Designing a minibinder against a SPOR domain-containing protein

A methionine, flexible and greasy, lies on a strand of the SPOR domain-containing protein that offers its backbone edge to a partner. Valines follow it, and an acidic loop lies nearby. The starting binder has 65 residues and meets this site mainly with its first strand and its helix.

Target: MLITNRKGADMVDFNDLYVKADLAGVKAGNDALPTPMVVGSPTTPLGDDIDPKKPMYFVNDGVCGFAWVNIKPARGKFITWLKSMGIGRKDSYYGGYTIWVSGFGQSYERKNAYANAFAKVLNDNGIKAYAMGRLD

Starting binder: QRRRRRNFIVRMRDPDRDVTGRVIDDDGNLHAEIIDADVPLDDRDRRRIRARLRSAVRFVLRLIR

Predicted complex (target, then binder):
């Protein structure tokens, strides 16, 4: 990997950095193995068994939720570049700069995997970033 | 217009542990309880698992209104 050095190469390096982070995120999200869940009704009011004669619901992509990458501080050349590309937004509520994970449907575990891998690439390149999220 | 109180049983593998939980929907207030797990769970695991149990039932409630 070639990184044009120091202070003069930031704009070129930022596109390559973003693409690398996004590709790592996509791979991680696709490779994730969400925990499937089965929801049913009990056979008796206090029972622990699922009644097979009543509807059962399969939550195959795991829990639903949201994830994002938070970059702090919300300033600097990479943030300026993100804004120029229309990527992300300042987070006035939590602070920092947020890149929302829009892929993977409603699967929190896949979104979280994307965010962690994306953030890891940023951190490996000197940009302090964190995967964040919440369940639905 | 009845006061809705429904019980759900949720089963999941998390991550290598079989967990069974109960979620009581008391008029939209979800209360989660871990009924059975095949290994001991610490407080952090219990909190995380209860959140997952509630999330699963919340998803189902949106399907059935």

Every structure and binding effect here is computed, not measured. Swaps always refer to the binder, and each design modifies the running best, initially the starting binder.

Design 1. Would you keep the R11A/V57I/I64V variant or drop it? Result: Drop it; predicted binding suffers badly, and no reliable complex emerges. On the first strand, alanine cannot reproduce R11's salt bridge to target D49 or its reach to I50. The helix swaps alter side chains beside target V39 and Y57, so the cause remains open.

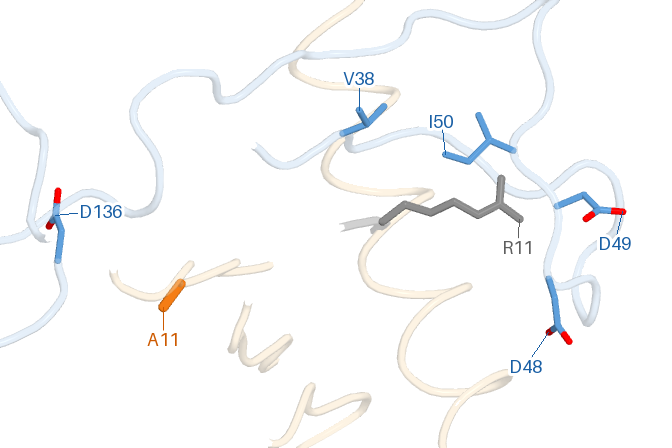
R11A laid onto the earlier pose near target V38, D48, D49 and I50, with the old side chain gray, the new orange and the target blue. Dashes in these pictures mark polar contacts in a single prediction; only those that persist from model to model count as bonds in the text.

Design 2. Does I35A/S55W damage binding to the target? Result: It does; modelled binding falls sharply, leaving no trustworthy pose. Alanine shortens the third-strand side chain resting on target D48, while tryptophan may be too bulky where the helix meets target V63.

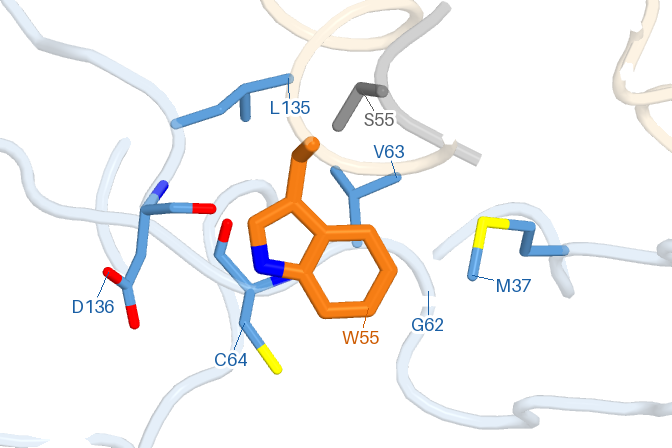
S55W near target V63, C64 and L135.

Design 3. How does R11I/R52L compare with the running best? Result: It probably matches it, so neither swap is adopted. I11 retains the backbone hydrogen bond to target V38 and packing on I50, and helix residue L52 still touches target V63. Salt bridges to target D49 and E109 disappear, suggesting that they are dispensable or that new first-strand contacts with target P36 and M37 compensate.

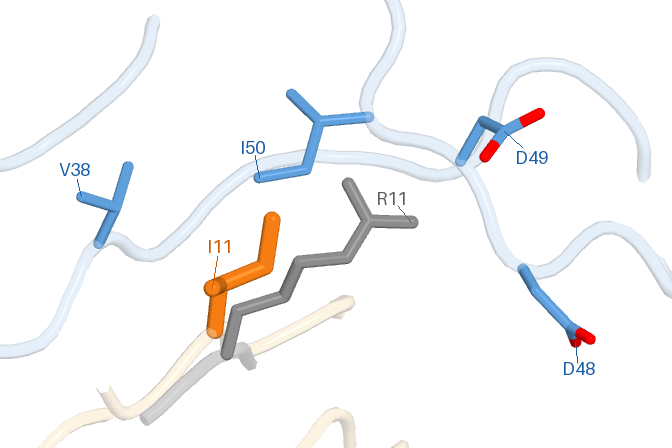
R11I near target V38, D49 and I50.

Design 4. Would you keep R13F/R52L/F59W or drop it? Result: Keep it; predicted binding improves, making this the running best. On the first strand, F13 trades a hydrogen bond to target T35 for backbone pairing with P36 and packing on V38. In the helix, L52 leaves target V63 and E109 for L135, while W59 stays against target V59 but loses C64. Nonpolar side chains plausibly suit this greasy surface, though the swaps share the credit.

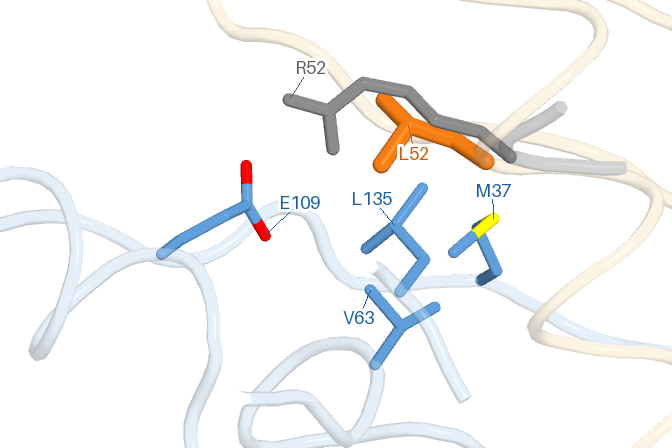
R52L near target M37, V63, E109 and L135.

Design 5. Does R11L/I35L/W59L harm binding? Result: It does; predicted binding suffers heavily, and the binder finds no dependable placement. Leucine replaces the salt-bridge partner of target D49, the isoleucine against target D48 and the ring covering target V59. Losing that broad ring may matter, but it is not tested alone.

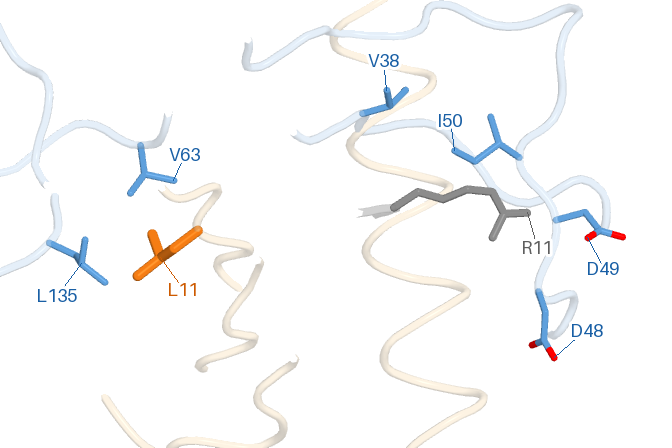
R11L laid onto the earlier pose near target V38, D49 and I50.

Design 6. How does F8L/R22K/V60A fare against the running best? Result: It probably falls far short, with no credible complex. F8 and V60 cover target V39 from strand and helix, and both shrink. Second-strand R22 bonds to the target's L46 and G47 backbone and pairs with D48; lysine retains the charge but may not sustain that network.

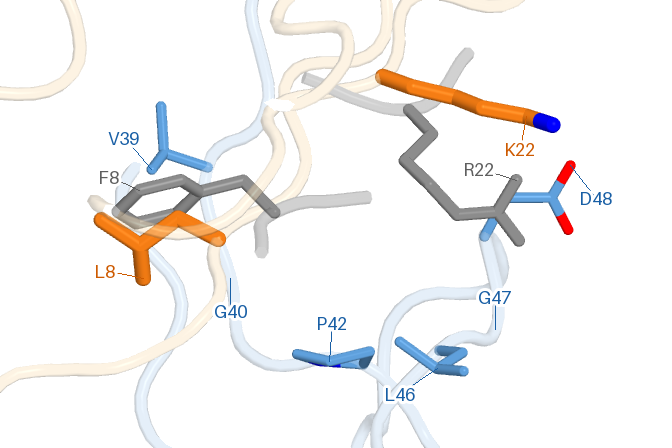
F8L and R22K near target V39, L46, G47 and D48.

Design 7. Is N7E/L53M a variant to keep or drop? Result: Keep it; computed binding improves, and it becomes the running best. On the first strand, E7 still packs on target P42, moves its hydrogen bond from the P45 backbone to that of L46, and packs on L46 too. Helix residue M53 only grazes target M37. A closer fit to the loop may explain the gain, although R22, L52 and L63 also add contacts.

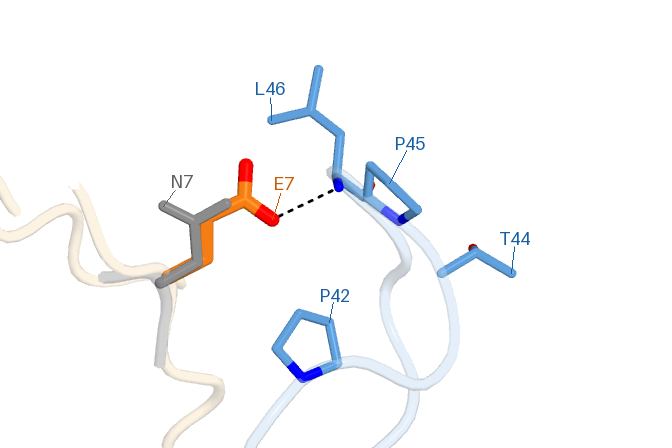
N7E near target P42, P45 and L46.

Design 8. Does R4N/R11I/S55A weaken binding? Result: It does; the predicted loss is large and the pose uncertain. Loop residue R4 has no lasting target contact, and R11I was tolerated in design 3. Alanine removes the hydroxyl of S55, beside target V63 and L135, but the contacts offer no clear explanation.

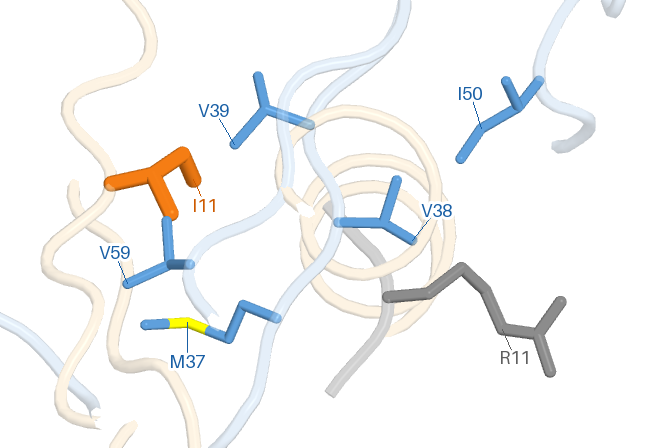
R11I laid onto the earlier pose near target V38 and I50.

Design 9. How does E7R/F8I measure up to the running best? Result: It probably does much worse, yielding no convincing pose. Arginine reverses the charge of the residue bonded to the target's L46 backbone, and isoleucine removes the ring on target V39. Either could unsettle this end of the first strand.

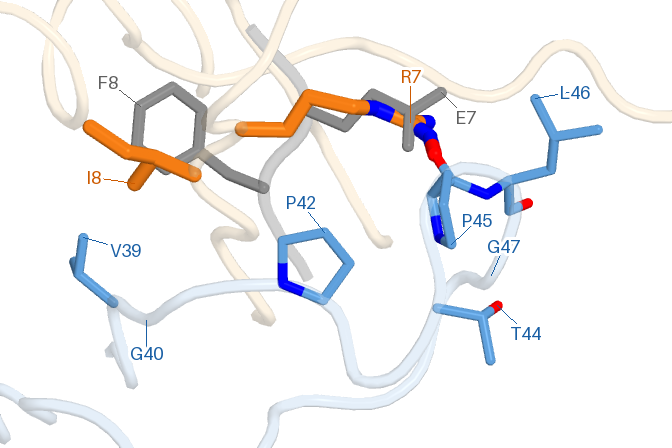
E7R and F8I near target V39, P42 and L46.

Design 10. Would you keep V10I/R22N/L63W or drop it? Result: Drop it; predicted binding suffers greatly, with no settled complex. The swaps add bulk where strand residue V10 meets target M37 and V39, and where helix residue L63 meets target Y57. Asparagine, short and neutral, also cannot replace R22's salt bridge to target D48.

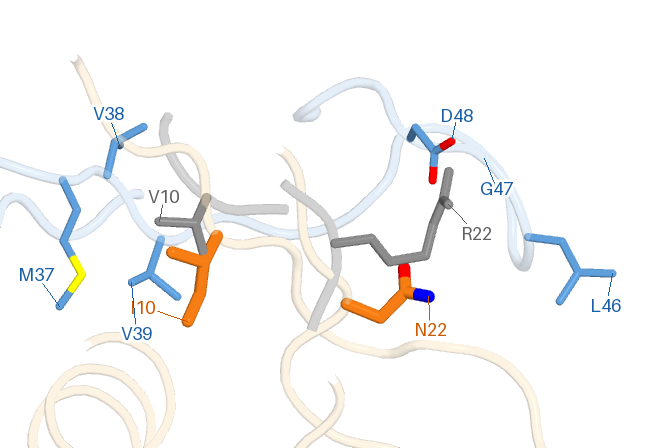
V10I and R22N near target M37, V39 and D48.

Design 11. Do the helix swaps M53Q/R62L damage binding? Result: They do; modelled binding declines. Q53 brushes target M37 much as methionine does, L62 gives up arginine's faint contact with target D136, and E7 stops packing on target L46. Losing positive charge near an aspartate may contribute, but these small changes explain little.

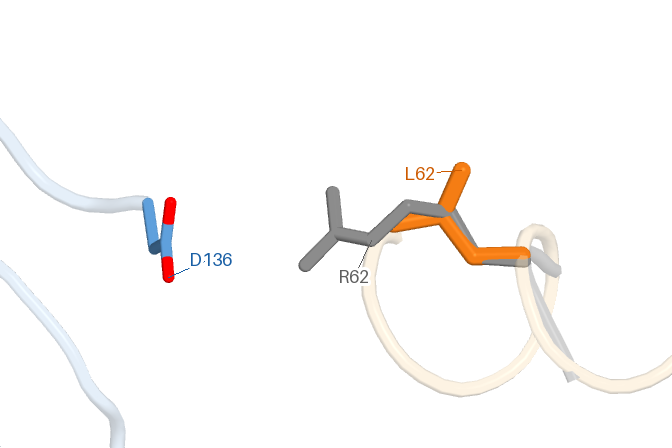
R62L near target D136.

Design 12. How does F13W/R22N/A51E compare with the running best? Result: It probably underperforms by a wide margin, and its placement is unreliable. R22N again removes the charge facing target D48. Tryptophan may also crowd target V38, while glutamate puts a helix charge near the nonpolar target L135.

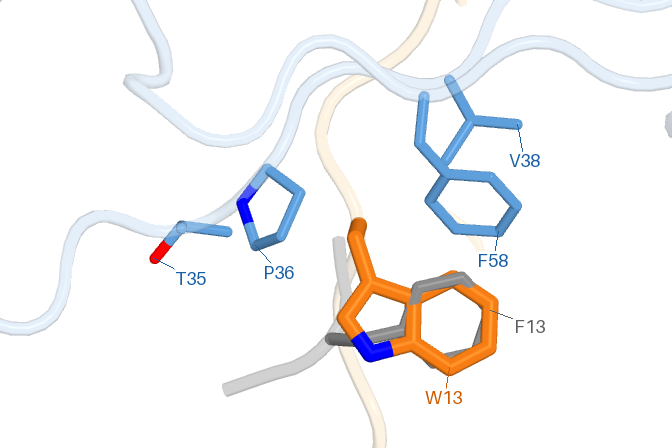
F13W near target P36 and V38.

Design 13. Should F8V/A56D/R62L be kept or dropped? Result: Drop it; computed binding deteriorates sharply, and no clear pose forms. Valine offers target V39 less surface than phenylalanine, and L62 removes the charge near target D136. Aspartate replaces the helix alanine against target M37, where burying a charge would probably be costly.

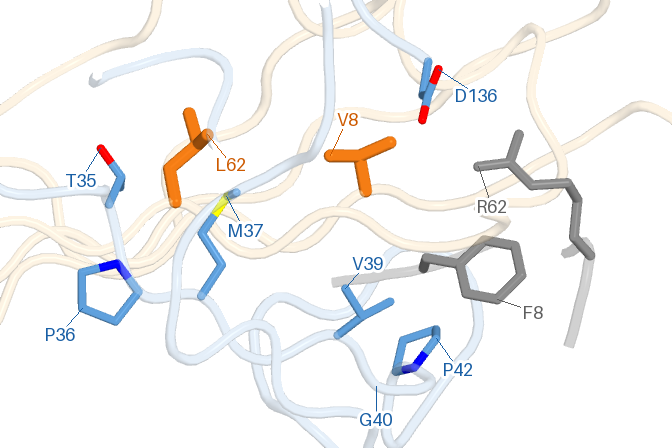
R62L and F8V laid onto the earlier pose near target V39 and D136.

Design 14. Does M12E/A51E/M53K hurt binding? Result: It does; predicted binding drops steeply, without a believable complex. First-strand M12 packs on target T35 and M37, while A51 and M53 skim target L135 and M37. All three become charged, which probably suits this largely nonpolar patch poorly.

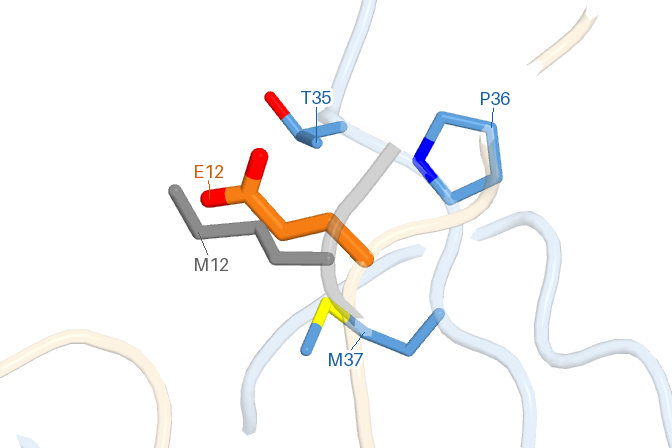
M12E near target T35 and M37.

Design 15. How does I9N/T20K/L63Y stand against the running best? Result: It probably underperforms. N9 retains backbone pairing with target G40 and adds hydrogen bonds to the G47 and D49 backbone, but stops packing on D48 and I50. Second-strand K20 gains a salt bridge to target D48. However, Y63 leaves target Y57, E7 loses target L46, and binder D36 sits near the like-charged target D48. The new polar contacts apparently cannot offset these costs.

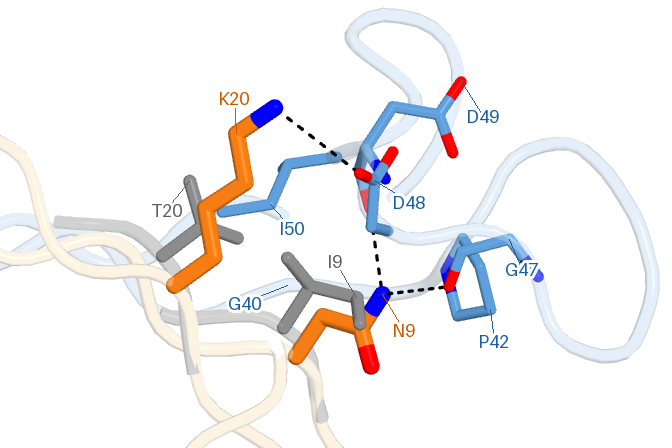
I9N and T20K near target G40, D48 and I50.

Design 16. Would you keep V10S/M12Q or drop it? Result: Drop it; predicted binding is far weaker, with no secure pose. Both first-strand residues pack on target M37, and V10 also meets target V39. Making them polar probably weakens the hydrophobic seal beside the paired backbones.

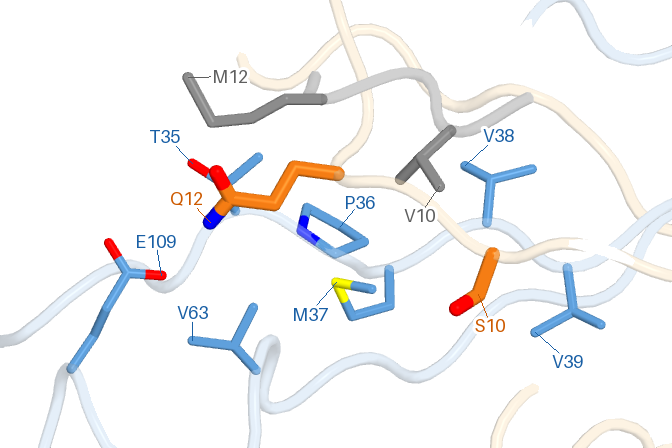
V10S and M12Q near target M37 and V39.

Design 17. Does F13M/S55D/R58Q damage binding? Result: It does; computed binding suffers severely. M13 preserves backbone pairing with target P36 but packs there instead of on V38. In the helix, D55 only skims target V63 and L135, and Q58 loses a slight contact with target D136. An aspartate near nonpolar and acidic neighbours is a plausible liability.

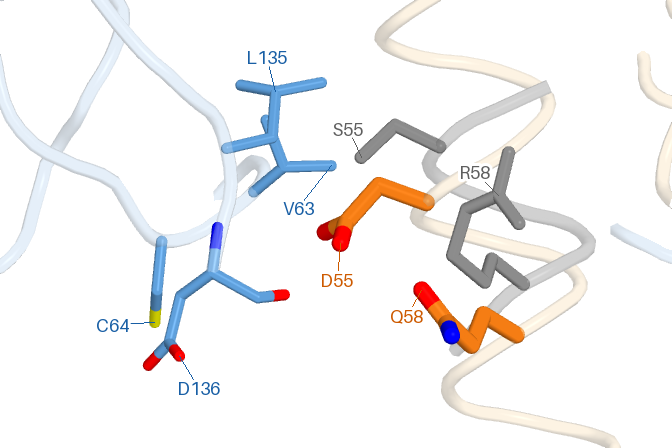
S55D and R58Q near target V63, L135 and D136.

Design 18. How does E7N/L52R/M53L compare with the running best? Result: It probably trails far behind, lacking a reliable pose. All three swaps restore starting residues, undoing design 7 and replacing the leucine now against target M37 and E109. The starting binder accommodates all three, so their effect presumably depends on the surrounding sequence.

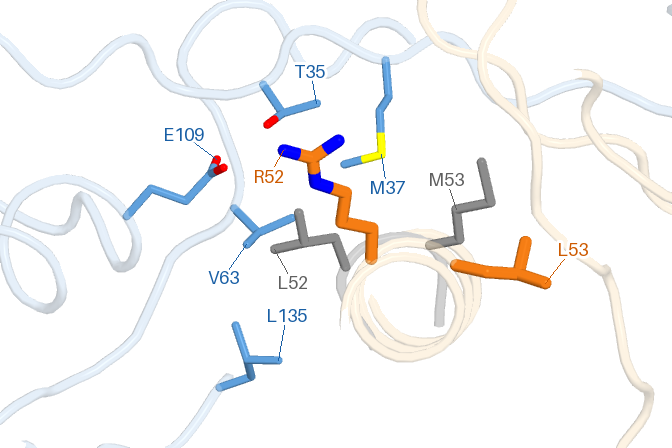
L52R and M53L laid onto the earlier pose near target M37 and E109.

Design 19. Would you keep R11I/M12A/I64E or drop it? Result: Keep it; predicted binding improves, giving a new running best. I11 maintains backbone pairing with target V38 and packs on I50. A12 loses target T35 but still touches M37. At the helix end, E64 adds a hydrogen bond to target Y57 while preserving packing. F13, P15 and W59 gain contacts with target P36, L33 and F58, respectively. The binder may seat more snugly, though no swap can be credited alone.

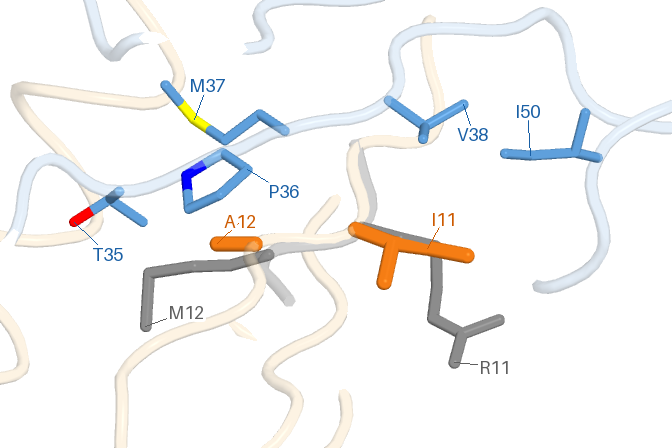
R11I and M12A near target M37, V38 and I50.

Design 19 is the best overall, with a confidently modelled interface and much better predicted binding than the start. It carries N7E/R11I/M12A/R13F/R52L/L53M/F59W/I64E.

Final binder: QRRRRREFIVIAFDPDRDVTGRVIDDDGNLHAEIIDADVPLDDRDRRRIRALMRSAVRWVLRLER

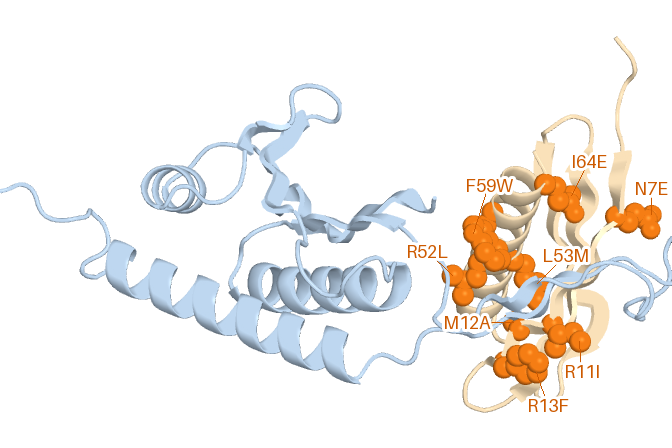
The final complex, with the target pale blue, the binder pale orange and side chains that differ from the start as orange spheres.

What does this target want? The predictions favor a strand whose positions 9, 11 and 13 pair with the backbone of target G40, V38 and P36. Its side chains are mostly nonpolar: phenylalanine at 8 and 13, isoleucine at 9 and 11, and valine at 10 and alanine at 12 against target M37. The favored helix extends this cover with L52, small residues at 55 and 56, W59 over target F58 and V59, and V60 and L63 against target Y57.

Polar groups are favored around the margins: E7 at the target's L46 backbone, R22 at target L46, G47 and D48, and E64 at target Y57. Salt bridges from positions 11 and 52 appear optional.

The predictions argue against polar or charged side chains facing target M37, bulk or negative charge at 55, and replacing F8 or R22. Because every design combines swaps, these preferences for individual positions remain inferences.